Engineer: The target is a response regulator from Runella, possibly just one domain of it: MKNEKVNIFYIDDDADDRMLFEEALAEVDKSIALTALEDADELLYILDNPPPVPYLIFVDLNMPRKNGYQLLKEIKSNQSFRRFPVLILTTSAEEEAIENARLLGANAFITKPSNFASLKAILNKCLKLDWNIASPHGFVIGAN

The starting design is a 67-residue minibinder: SPNLSEEEKEEFRERIERAFKKALKLFGLEEAEEKIDFQKLYEESIENYDYDKFVSDLLEAIRELLQ

How does it sit?

Analyst: Structures and binding changes alike are computed here, not measured in a lab. On binder helix 1, K22, A23, L26 and F27 cover target L103 and L104. On helix 3, Y51 hydrogen-bonds to target E99, D52 forms a salt bridge with target R102, V55 touches target R102 and L103, and R63 lies against target R82.

Engineer: Does the binder replacement K22->L give the target a stronger partner?

Analyst: Yes, a stronger one is predicted, and it becomes the incumbent, the best design so far. Leucine gives up lysine's hydrogen bond to target N100 but still touches target L103. A nonpolar side chain probably suits that leucine neighbour better.

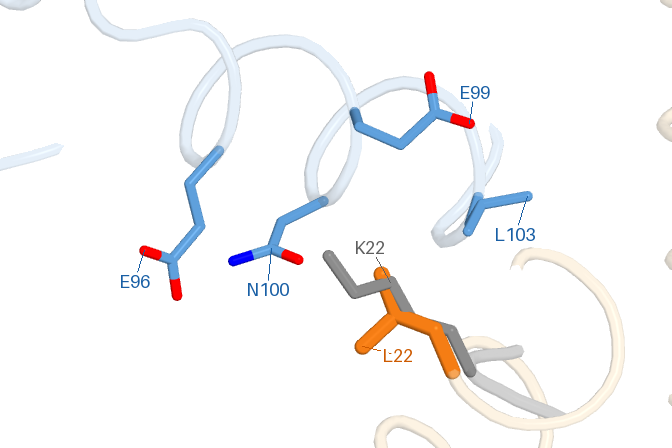
K22->L, old side chain gray and new orange, with target E96, E99, N100 and L103 in blue. Each close-up shows one of several predicted models, with close polar atoms joined by dashes; the discussion ignores those that don't recur across predictions.

Engineer: What would you expect from F27->M with D52->N?

Analyst: Expect much weaker binding. F27 rests against target K73 and L104, and D52 offers a negative charge near target R102. With both ring and charge gone, the binder has no reliable placement, and either replacement could be responsible.

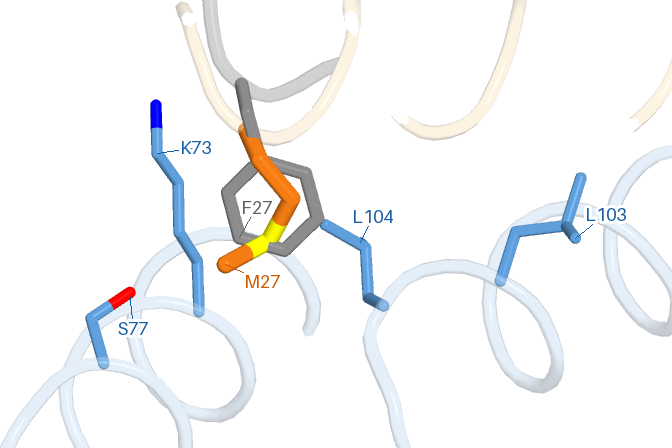
F27->M with target K73, S77, L103 and L104.

Engineer: Is the Y51->M variant going to bind worse?

Analyst: Yes, far worse in the prediction. Tyrosine lies against target E99 and hydrogen-bonds to it, while methionine yields no trustworthy complex. The hydroxyl, the ring or both seem to matter.

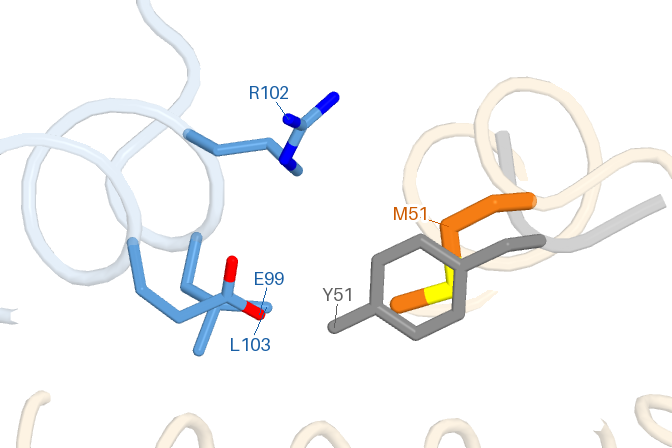
Y51->M with target E99, R102 and L103.

Engineer: Is L26->Y with F27->W worse than the incumbent?

Analyst: No, it is predicted to be about equivalent, so the incumbent stays. Y26 keeps leucine's backbone hydrogen bond to target K73 and contact with L104, adding contact with L103 and a hydrogen bond to N100. W27 extends phenylalanine's reach to target K76 and S77 and hydrogen-bonds to the L103 backbone. The added contacts bring no net gain.

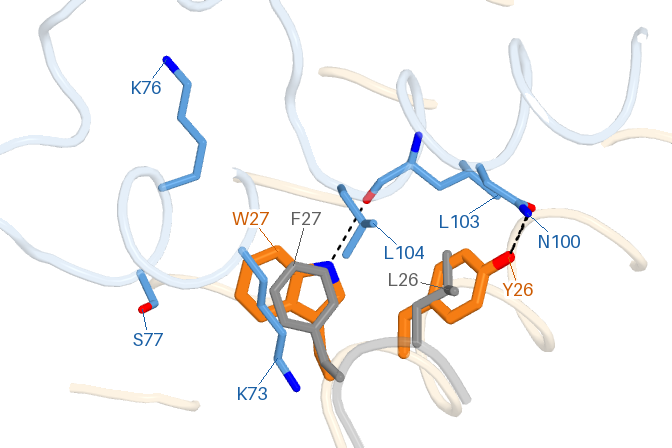
L26->Y and F27->W with target K73, K76, S77, N100, L103 and L104.

Engineer: Does L22->H make a stronger partner?

Analyst: No, a weaker one, as modelled. Histidine touches target L103 as leucine does and restores the hydrogen bond to target N100. Both lysine and histidine make that bond and trail leucine, suggesting that nonpolar character matters more here.

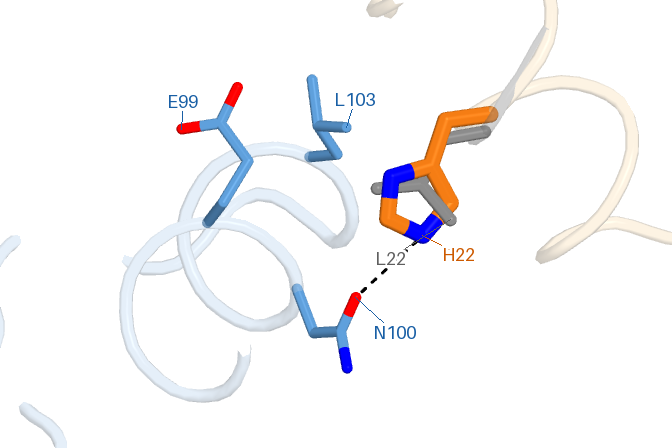
L22->H with target E99, N100 and L103.

Engineer: What should I expect from L26->Y alone?

Analyst: Expect weaker binding, likely. Tyrosine again adds contact with target L103 and a hydrogen bond to N100, but may fit less comfortably than leucine. Since the earlier pair breaks even, W27 appears to offset a cost from Y26.

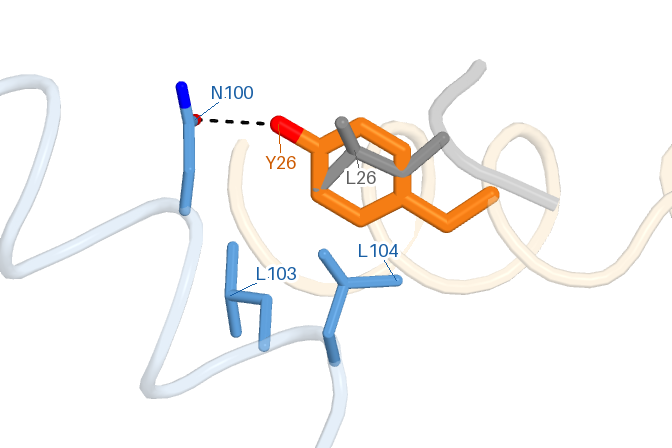
L26->Y with target N100, L103 and L104.

Engineer: Will the L59->Q variant bind worse?

Analyst: No, it is predicted to bind better and becomes the incumbent. On helix 3, leucine only grazes target R102, L103 and G105. Glutamine hydrogen-bonds to the backbone of target R102 and L103, and binder L26 gains contact with L103. The amide plausibly satisfies backbone groups that leucine cannot.

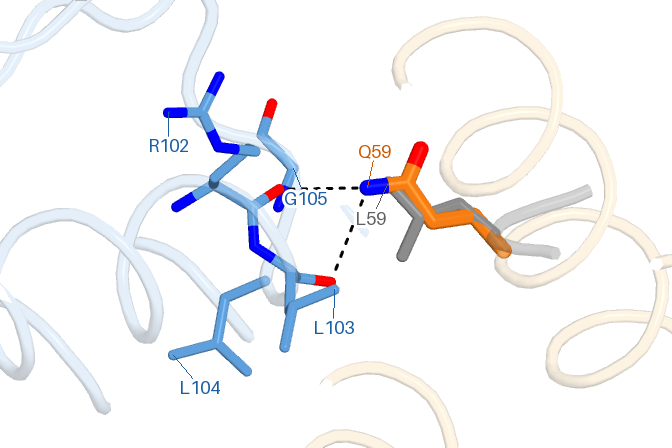
L59->Q with target R102, L103, L104 and G105.

Engineer: Is A19->H worse than the incumbent?

Analyst: Yes, the computed binding is far worse. This helix 1 alanine sits against target L103, and with histidine no dependable arrangement emerges. The ring may be hard to accommodate there.

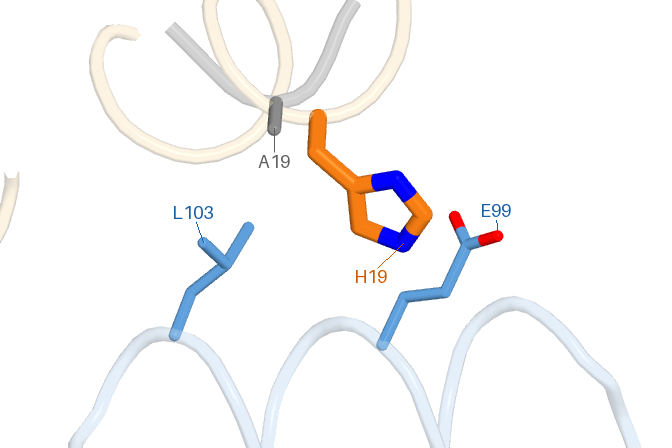
A19->H with target E99 and L103.

Engineer: Could A32->L give the target a stronger partner?

Analyst: No, a weaker one is predicted. Neither residue at this loop position touches the target consistently. Elsewhere, binder L66 gains contact with target S77, binder R15 is no longer near the like charge of target R102, and binder L26 loses target L103. These indirect shifts don't clearly explain the result.

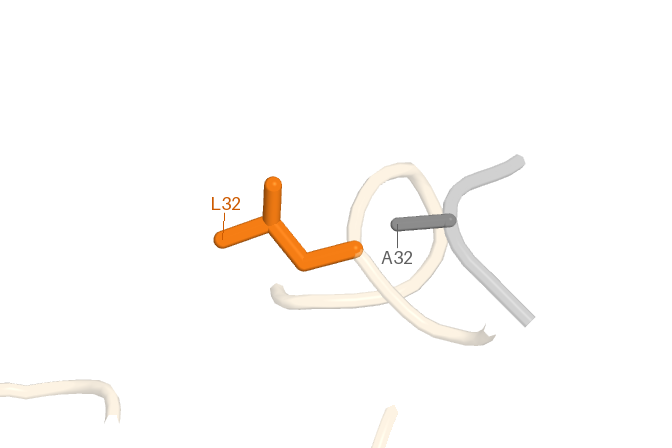
A32->L, with no target residue close enough to draw.

Engineer: What would you expect from L26->F?

Analyst: Expect much weaker binding. Phenylalanine keeps leucine's contacts with target K73, N100, L103 and L104. Binder L66 reaches target S77, but binder Q59 loses its hydrogen bond to the target R102 backbone. Perhaps the rigid ring alters how the helices settle.

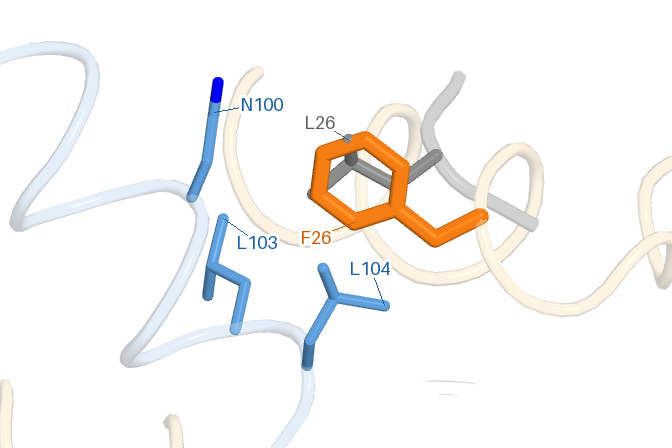
L26->F with target N100, L103 and L104.

Engineer: Is the L22->F variant going to bind worse?

Analyst: Yes, far worse, by prediction. Leucine nestles against target L103, whereas phenylalanine leaves the binder's position uncertain. Being nonpolar is apparently not enough, and size or shape also counts.

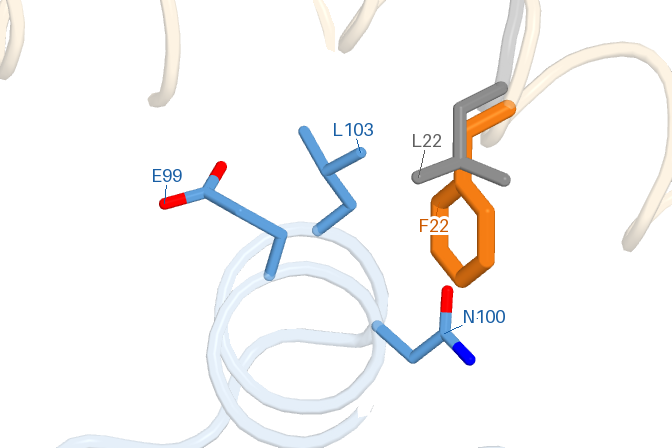
L22->F laid onto the earlier design's pose, with target E99, N100 and L103.

Engineer: Is L22->Y worse than the incumbent?

Analyst: Yes, it is modelled as far worse. Again leucine's contact with target L103 gives way to an unreliable complex. Adding a hydroxyl doesn't rescue the ring, which supports a poor fit for aromatics here.

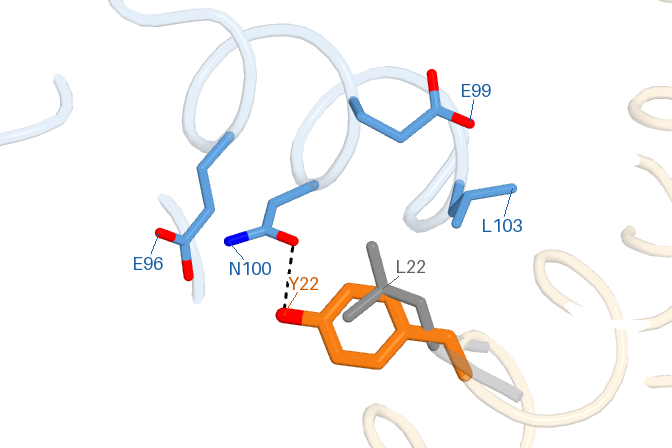
L22->Y with target E96, E99, N100 and L103.

Engineer: Does F27->L with D52->E make a stronger partner?

Analyst: No, a much weaker one is predicted. D52 now only brushes target R102 and S135, and the longer glutamate forms a salt bridge with R102. But L27 keeps only target L104, losing K73, and binder L26 loses its backbone hydrogen bond to target K73 and its contact with L103. The helix 1 losses may outweigh the salt bridge, though neither replacement is isolated.

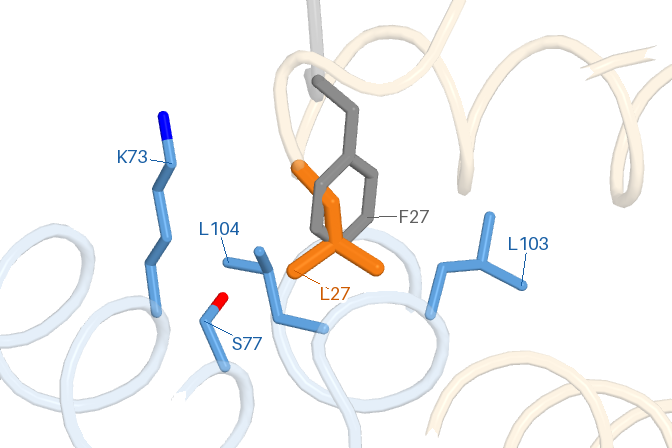
F27->L with target K73, S77, L103 and L104.

Engineer: What should I expect from L26->A?

Analyst: Expect far weaker binding. Leucine spans target N100, L103 and L104, and with alanine the binder finds no convincing seat. A methyl group is probably too small to cover that patch.

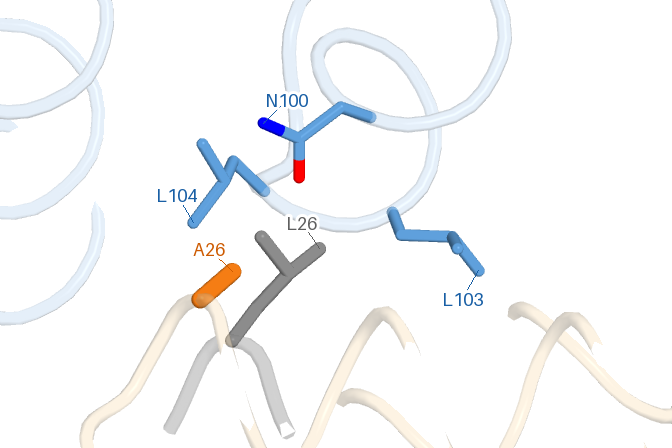
L26->A with target N100, L103 and L104.

Engineer: Will the R63->Y variant bind worse?

Analyst: No, better in the prediction, making it the incumbent. Arginine holds a positive charge beside target R82, while tyrosine lies against both R82 and target K76, plausibly replacing repulsion with packing along their long side chains. Binder L66 also gains target S77. The improvement comes even though binder L26 loses its bond to target K73 and contact with L103, and binder Q59 its bond to the L103 backbone.

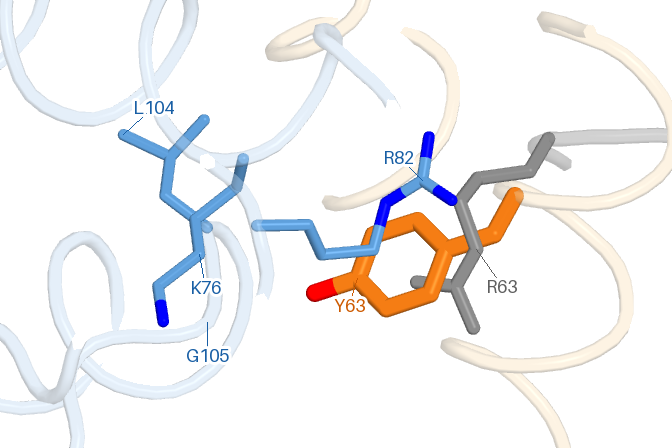
R63->Y with target K76, R82, L104 and G105.

Engineer: Is L26->R worse than the incumbent?

Analyst: Yes, far worse, as computed. Leucine touches target N100 and L104, and arginine gives no credible bound structure. Burying a charge beside the target's leucines is probably costly.

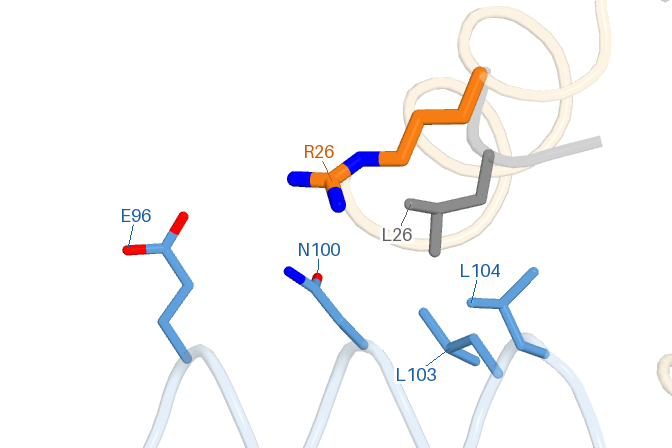
L26->R laid onto the earlier design's pose, with target E96, N100, L103 and L104.

Engineer: Does A19->N with F27->W give the target a stronger partner?

Analyst: Yes, a stronger one is predicted, and both are carried forward. N19 keeps alanine's contact with target L103 and adds a hydrogen bond to E99. W27 keeps target K73 and L104, reaches K76 and S77, and hydrogen-bonds to the L103 backbone, which phenylalanine's ring cannot do. Binder R15 gains a salt bridge with target E99, binder L26 recovers target K73 and L103, and binder V55 loses L103. Either replacement, or both, could account for the gain.

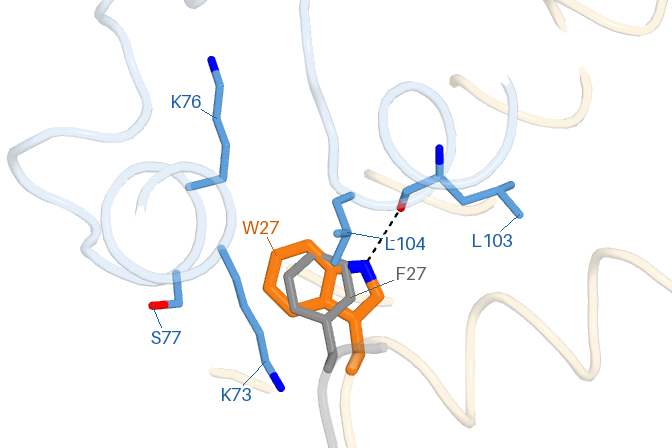
F27->W with target K73, K76, S77, L103 and L104.

Engineer: Which design is best overall?

Analyst: The one carrying A19->N, K22->L, F27->W, L59->Q and R63->Y. Its interface is confidently modelled, and its predicted binding is far better than the starting design's. Its sequence is: SPNLSEEEKEEFRERIERNFKLALKLWGLEEAEEKIDFQKLYEESIENYDYDKFVSDLQEAIYELLQ

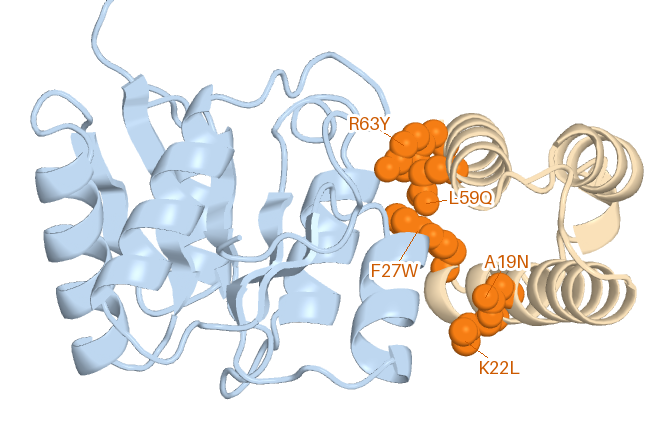
The final complex, target pale blue and binder pale orange, with side chains that differ from the start as orange spheres.

Engineer: What does this target want from a binder?

Analyst: The predictions favor a closely fitted nonpolar cover for target L103 and L104, supplied by binder L22, A23, L26 and an aromatic at 27. Tryptophan there adds reach and a backbone hydrogen bond, though it appears only in paired replacements.

Around that core, they favor binder Y51 at target E99, joined in the best design by R15 and N19, and neutral Y63 against the positive target K76 and R82. Binder V55 and L66 add contact with target R102 and S77 respectively. Glutamine is preferred to leucine at binder 59, although its hydrogen bonds are not evident in the final complex.

They disfavor lysine or rings at binder 22, alanine, arginine or aromatics at 26, histidine at 19, methionine at 51, arginine at 63 and leucine at loop position 32. Both variants that remove the ring at 27 fare poorly too, though each also changes 52. An extra hydrogen bond or salt bridge does not seem to make up for a poorer fit over the target's leucines.